Designing a minibinder against a Pseudomonas 3-isopropylmalate dehydratase large subunit

Target sequence: MRSILAVLSLLALAGCSSVPSDEVQPVPEKRLLAYQQATAHSTQLTVERDTGFLGAGCFVAFSIDRQLVARIGASESASFHVPPGTHVVGIGIDEEGDGLCSKGYLRRELAVTLAAGETGRFRILSDNRIGYDIRQLD

Starting binder: QERMKEFVEKLKQAVKAAKGDKEKLEKSFEELFDEAGPEYTLLADGVAYILKQDNVDYEESIEQVFLELQ

Modelled complex:
């Protein structure tokens, strides 16, 4: 029997993208850099990073409106209080990271429009073909 | 089996050339990844994890990361 074919099929389904974490931890306060205080009119933006697939060796930089607001590890989550309206969320290289973590190139952005009282939810994932990505959850 | 396979071979050659000198190896890896695009970010993350481990075979571990990315 060609178990290689069965294994390749399973890897294509299970190993191509990361999976959400069953037990997320809050990003520690030292790595939360902005938007941590609610205002009377703010809305909420949350982000969760999937489990580490091949190595949670590096943080991923998370930005709102191209301002660095968190350095996010695998299986971590954070919440932010932003004004209602349109925001650009993004991920990038952890410029403060050690060794290889500050090298290379990563830039993924997406726009979101949030009404008052709405919560925007985002997921940082990895995919073997495209690297890290960020997607909005429903 | 493309540019990433060629890049992985360069990493393995750097391991051999370092002959156990971890500082030399880390500098070689930083130079190789310095020009990498986004498709190499997961490989860089996995190699960064490998370099933080004690008593691992770097060449075998790098090959494992590459195979998982296929």
């Amino acid at each position: 029997m060609r178990s290689i074919l069965a294994v390749l099929s399973l890897l294509a389904l299970a190993g191509c993208s990361s999976v959400p974490s069953d037990e997320v931890q809050p990003v520690p306060e030292k790595r939360l850099l902005a938007y941590q205080q609610a205002t009377a009119h703010s809305t909420q933006l949350t982000v969760e990073r999937d489990t580490g697939f091949l190595g949670a060796g590096c943080f991923v930089a998370f930005s709102i409106d191209r301002q660095l607001v968190a350095r996010i590890g695998a299986s971590e989550s954070a919440s932010f209080h932003v004004p209602p309206g349109t925001h650009v969320v993004g991920i990038g290289i952890d410029e403060e990271g050690d060794g290889l973590c500050s090298k290379g190139y990563l830039r993924r952005e997406l726009a979101v429009t949030l009404a008052a009282g709405e919560t925007g939810r985002f997921r940082i994932l990895s995919d073997n073909r495209i690297g890290y990505d960020i997607r909005q959850l429903d | 089996q493309e540019r990433m396979k060629e890049f992985v071979e360069k990493l393995k050659q750097a391991v051999k050339a370092a002959k156990g000198d971890k500082e030399k190896l880390e500098k070689s890896f930083e130079e190789l990844f310095d020009e990498a695009g986004p498709e190499y970010t997961l490989l860089a993350d996995g190699v960064a994890y490998i370099l933080k481990q004690d008593n691992v075979d770097y060449e075998e571990s790098i090959e494992q990361v590459f195979l998982e990315l296929q």

The target is listed as the large subunit of Pseudomonas 3-isopropylmalate dehydratase, and the sequence may represent just one domain. All structures and binding outcomes here come from computation, and none has been measured.

The site is largely loops and strands. The second helix of the 70-residue binder meets the target's Leu100 and Lys103. Its third helix lies across the target's Arg49, Tyr132 and the loop around Cys58, and its fourth reaches the target's Phe53, Leu54 and Asn128. Each mutant carries one change and is compared with the parent, meaning the best design so far.

1. Is binding up, down or flat after Glu30Ile? Flat, by prediction. Glu30, in the binder's second helix, rests against the target's Gly99, Leu100 and Lys103. Isoleucine keeps the first two contacts and loses the lysine. The pose shifts, trading a few contacts along the third helix, so gains and losses may cancel. The parent stays.

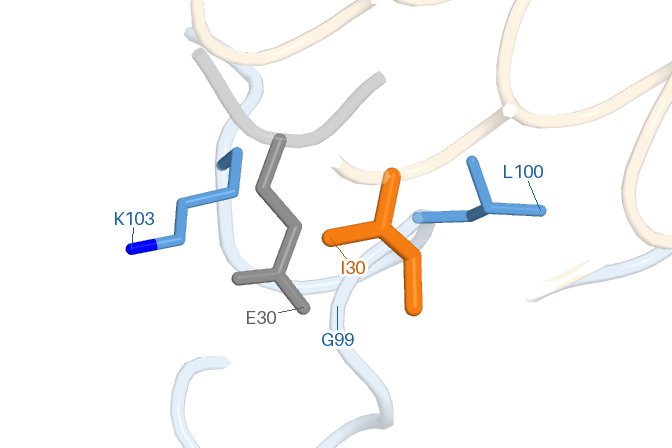
Glu30Ile beside the target's Gly99, Leu100 and Lys103, with the old side chain gray, the new one orange and target residues blue. These views use one predicted model apiece and draw its polar contacts as dashes; the description keeps to bonds found in a majority of the models.

2. What impact does Glu30Asp have on binding strength? Predicted strength is essentially unaffected. The shorter acid forms a salt bridge with the target's Lys103 but no longer reaches Gly99 or Leu100, and the binder's Phe29 also loses Leu100. In the starting design, charge pairing and nonpolar contact seem to serve about equally well here. Glu30 is kept.

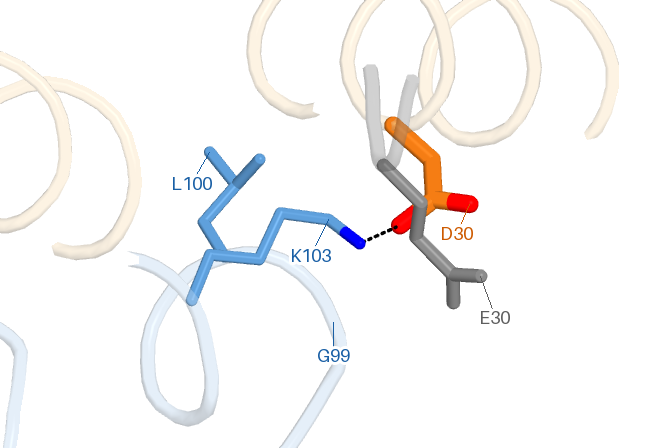
Glu30Asp with the target's Gly99, Leu100 and Lys103.

3. What is Asp45Ala likely to do to binding? Likely very little. Asp45, in the binder's third helix, makes a salt bridge with the target's Arg49 and hydrogen bonds to Tyr132 and the backbone of Gly57 and Cys58. Alanine gives these up and simply sits against Gly55 and Cys58 in a shifted pose. Perhaps the aspartate's bonds only just repay the cost of taking a charge out of water. The parent is unchanged.

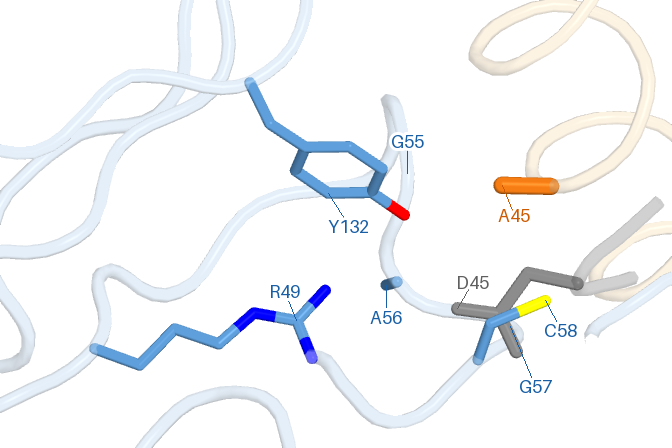
Asp45Ala among the target's Arg49, Gly55 to Cys58, and Tyr132.

4. Does Asp45Glu send binding up, down or nowhere? Sharply up, in the prediction. Glutamate keeps the salt bridge to the target's Arg49 and the hydrogen bond to Tyr132. It drops the backbone bonds to Gly57 and Cys58 but lies against Ala56, Cys58 and Tyr132. Nearby, the binder's Pro38 meets the target's Leu106, Glu39 meets Ile130, and Thr41 bonds to the backbone of Tyr132, while a few other contacts go. One extra methylene may let the acid reach its partners with the helix better seated. This mutant becomes the parent.

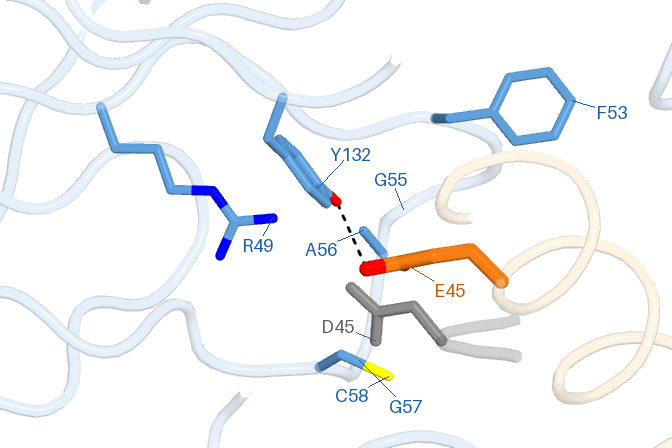
Asp45Glu among the target's Arg49, Phe53, Gly55 to Cys58, and Tyr132.

5. How does Glu30Ala affect binding strength? Predicted strength falls steeply. In this parent, Glu30 leans on the target's Leu100 and Lys103, whereas the alanine mutant cannot be placed on the target with confidence. Isoleucine and aspartate each kept part of the glutamate's contact, and alanine may be too small to do so. They were tried in a different parent, however, so the comparison is loose. Glu30 remains.

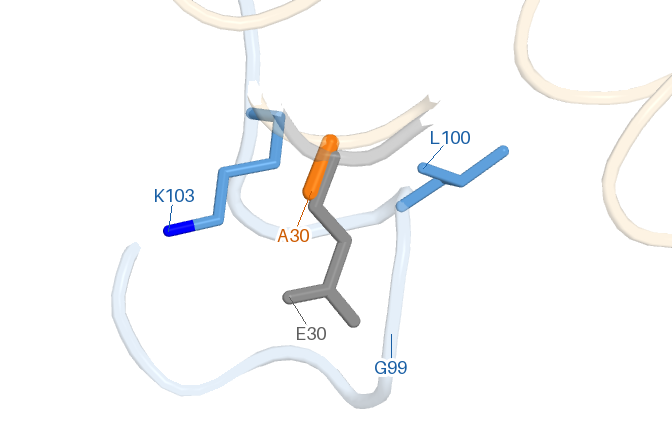
Glu30Ala near the target's Gly99, Leu100 and Lys103.

6. What will Leu42Met probably do to binding? Probably diminish it greatly. The binder's Leu42, in the third helix, nestles against the target's Phe53, Ser126 and Tyr132. With methionine no reliable binding arrangement emerges, so there are no new contacts to inspect. Both residues are nonpolar, which suggests that leucine's compact, branched shape matters here. The change is dropped.

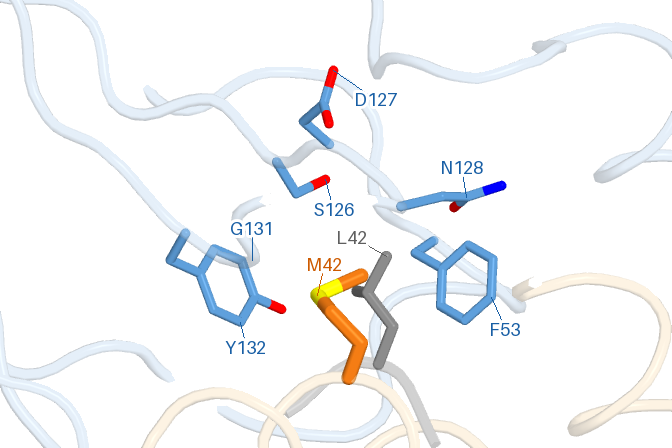
Leu42Met with the target's Phe53, Ser126 to Asn128, Gly131 and Tyr132.

7. After Ala36Asp, is binding up, down or flat? Far down, as modelled. Ala36 lies in the loop between the binder's second and third helices, where its backbone hydrogen bonds to the backbone of the target's Tyr105. The mutant's position on the target is too uncertain to read. Aspartate could make the same backbone bond, so the contact alone does not explain the loss, though a charge might disturb the loop's shape. Ala36 stays.

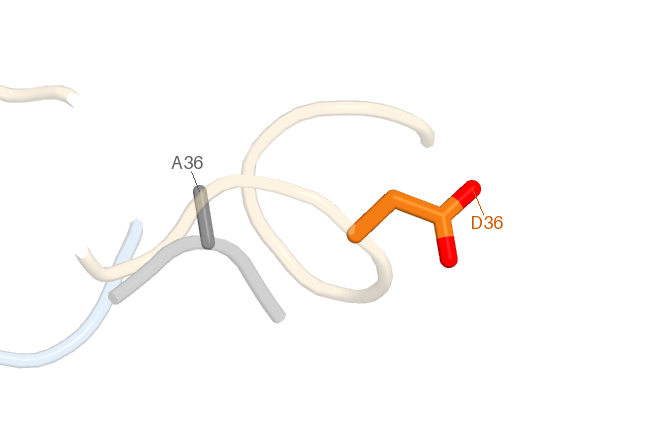
Ala36Asp, with the mutant laid onto the parent's pose and no target residue near enough to draw.

8. What is the impact of Asp57Arg on binding strength? Predicted strength is about the same. Asp57, in a binder loop, makes a backbone-to-backbone hydrogen bond with the target's Arg2. Arginine finds no lasting partner, while elsewhere the binder's Glu68 picks up the target's Phe53. Tolerating a charge reversal suggests that this position contributes little. The parent stands.

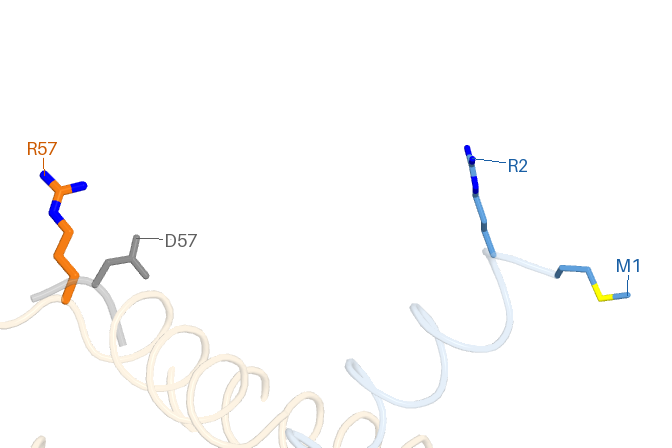
Asp57Arg beside the target's Met1 and Arg2.

9. What is Glu45His likely to do to binding? Likely diminish it. Histidine still touches the target's Cys58 and bonds to Tyr132, and it adds a bond to the backbone of Lys103, but the Arg49 salt bridge disappears. The pose shifts, and despite some new contacts the binder's Phe33 and Ala36 lose their backbone bonds to the target's Gly104 and Tyr105. Given the aspartate and alanine results, glutamate's advantage seems to lie in charge and reach together. Glu45 is retained.

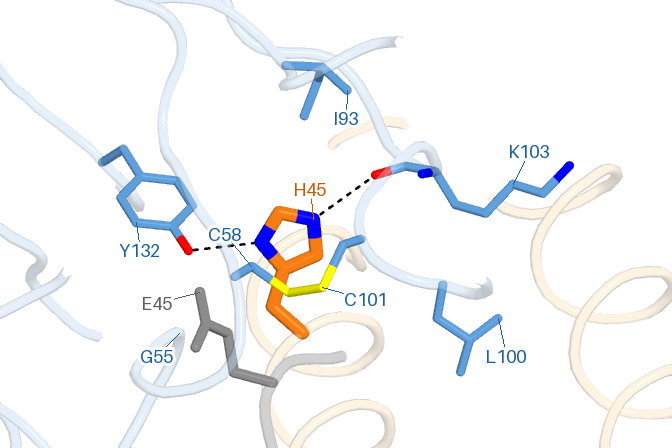
Glu45His with the target's Gly55, Cys58, Ile93, Leu100, Cys101, Lys103 and Tyr132.

10. Up, down or flat with Thr41Asn? Up, according to the prediction. Thr41, in the binder's third helix, touches the target's Tyr132 and hydrogen bonds to its backbone. Asparagine does both and also reaches Gly131. The binder's Glu68 gains the target's Phe53, while Pro38 and Glu39 lose Leu106 and Ile130. An amide, which extends farther than threonine's hydroxyl, may fit this stretch of strand more comfortably. This mutant is the new parent.

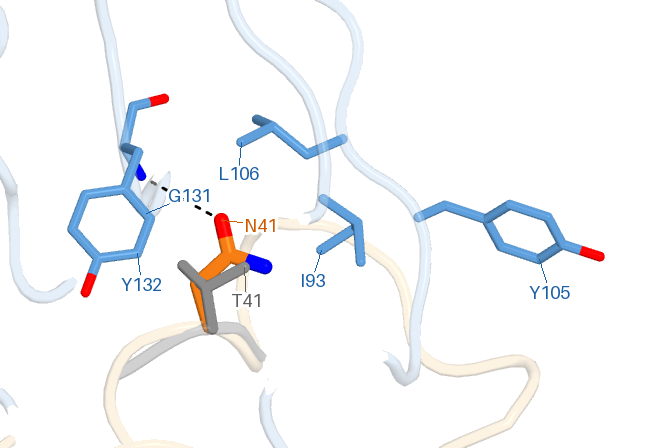
Thr41Asn with the target's Ile93, Tyr105, Leu106, Gly131 and Tyr132.

11. What does Gln64Glu do to binding strength? It leaves predicted strength much as it was. Gln64, in the binder's fourth helix, touches the target's Leu5. Glutamate keeps that contact and adds hydrogen bonds to Ser3 and the backbone of Ile4 and Leu5, and the binder's Glu60 meets Ser3. These partners lie at the target's N-terminus, which may be too mobile or exposed for extra bonds to pay. The change is not kept.

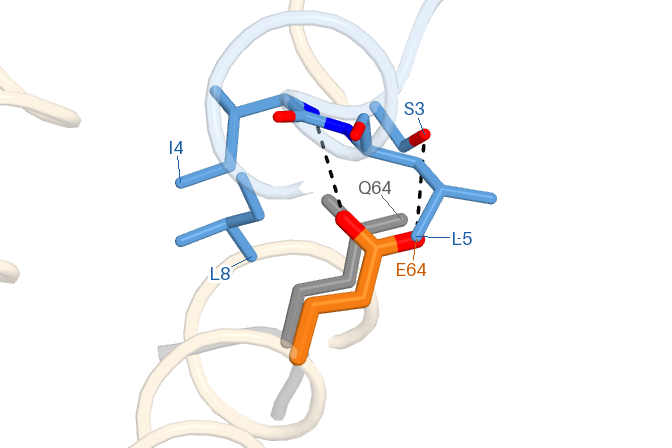
Gln64Glu beside the target's Ser3, Ile4, Leu5 and Leu8.

12. What is the likely effect of Ala48Asp on binding? Likely an enhancement. Ala48, in the binder's third helix, only grazes the target's Leu100. Aspartate sits against that residue and hydrogen bonds to its backbone. The binder's Lys52 also gains a salt bridge with the target's Asp98, and Tyr49 regains Gly55, although Glu30 loses Gly99. A carboxylate is a good acceptor for a backbone NH and may help anchor this part of the target. The mutant takes over as parent.

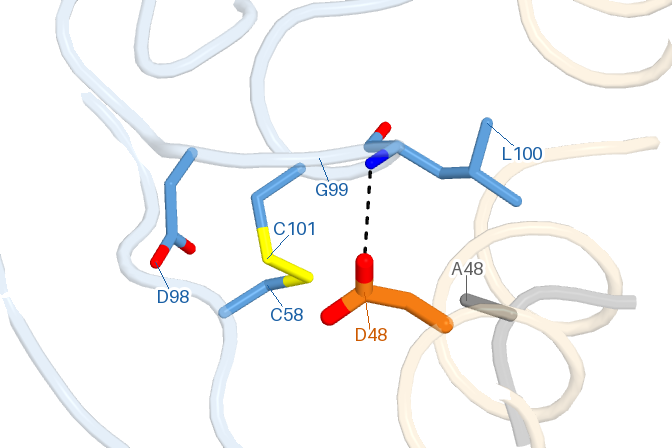
Ala48Asp with the target's Cys58 and Asp98 to Cys101.

13. Does binding rise, fall or stay flat after Leu67Gln? It is predicted to stay flat. Leu67, in the binder's fourth helix, just brushes the target's Ala12, and glutamine makes no consistent contact. There seems to be little here to lose. The parent stays.

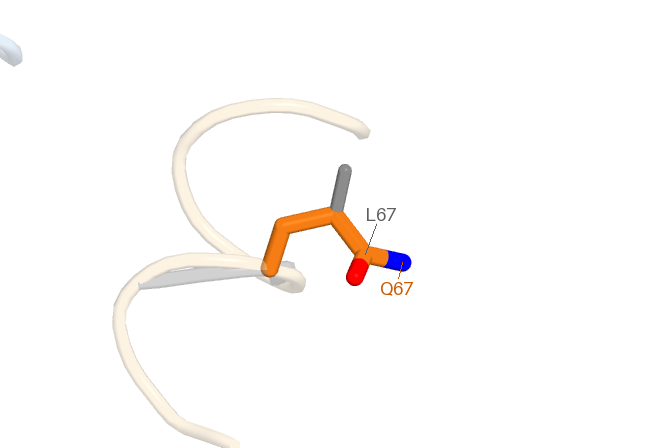
Leu67Gln, with the parent laid onto the mutant's pose and no target residue near enough to draw.

14. What impact does Phe33Met have on binding strength? Predicted strength decreases. Both side chains reach from the binder's second helix to the target's Leu100, and the backbone bond to Gly104 survives. The only contact lost is between the binder's Tyr49 and the target's Gly55, and earlier mutants lost it harmlessly. The contacts therefore do not explain the drop, though a rigid ring may cover Leu100 better than a flexible chain. Phe33 is kept.

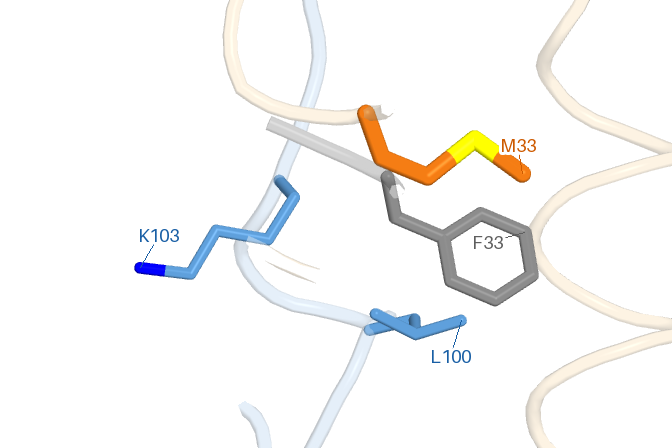
Phe33Met beside the target's Leu100 and Lys103.

15. What is Leu67Phe likely to do to binding? Likely nothing much. The binder's leucine has only a glancing contact with the target's Ala12, and the larger ring finds no stable partner. With polar and aromatic replacements both tolerated, the position appears to lie outside the working interface. Leu67 remains.

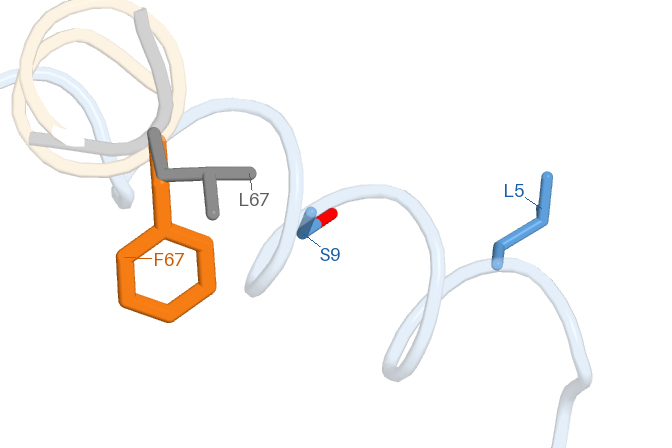
Leu67Phe near the target's Leu5 and Ser9.

16. Is binding up, down or flat with Gln70Leu? Flat, as computed. The binder's C-terminal glutamine skims the target's Ala12 and Leu13, while leucine skims Asn128 instead. Swapping one faint contact for another probably buries too little surface to matter. The parent is unchanged.

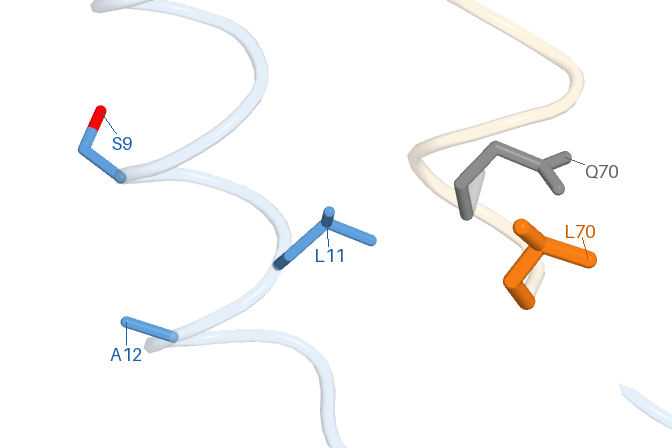
Gln70Leu near the target's Ser9, Leu11 and Ala12.

17. How does Asp48Ser affect binding strength? Predicted strength decreases. Serine loses the hydrogen bond to the backbone of the target's Leu100 and only lightly touches Asp98, Leu100 and Cys101. The binder's Tyr49 moves from the target's Gly55 to Ala56. Serine and alanine both fall short of aspartate, suggesting that the position needs the carboxylate's reach and bonding. Asp48 stays.

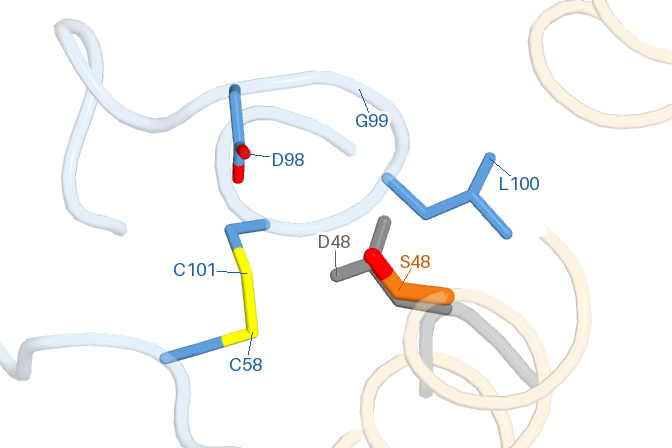
Asp48Ser with the target's Cys58 and Asp98 to Cys101.

The best design overall is mutant 12, which carries Thr41Asn, Asp45Glu and Ala48Asp. It is predicted to bind far better than the starting design, and its interface is modelled with confidence.

Final binder: QERMKEFVEKLKQAVKAAKGDKEKLEKSFEELFDEAGPEYNLLAEGVDYILKQDNVDYEESIEQVFLELQ

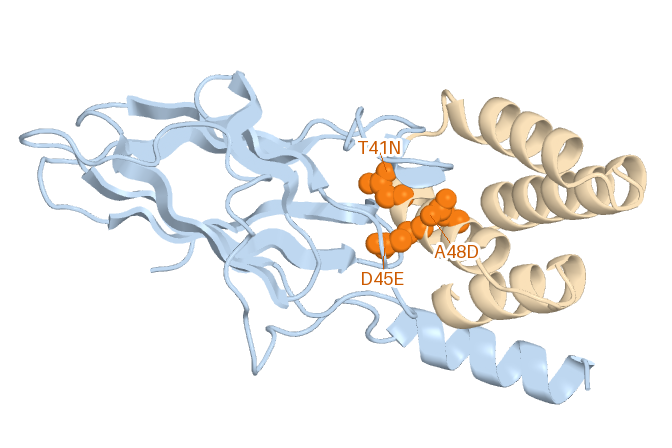
The final complex, with the target pale blue, the binder pale orange and the side chains that differ from the start as orange spheres.

What does this target want from a binder? The predictions favor well-placed polar side chains along one face of the third helix. Glu45 matters most among the gains, with a long acid that pairs with the target's Arg49 and bonds to Tyr132. Asn41 offers an amide to the backbone of the target's Tyr132, and Asp48 offers a short acid to the backbone of Leu100, with the binder's Lys52 pairing with the target's Asp98 nearby.

They also favor keeping the binder's Leu42 against the target's Phe53 and Tyr132, the ring of Phe33 against Leu100, Glu30 beside Lys103, and the small Ala36 in the loop that bonds to Tyr105. The binder's Phe29 and Val47 also cover the target's Leu100, and Val65, Glu68 and Leu69 meet Phe53, but these positions are untested.

The predictions argue against methionine at binder positions 33 and 42, alanine at 30, aspartate at 36, and giving up Glu45 or Asp48. The changes tried at 57, 64, 67 and 70, on the binder's margins, make little predicted difference, even when they add hydrogen bonds.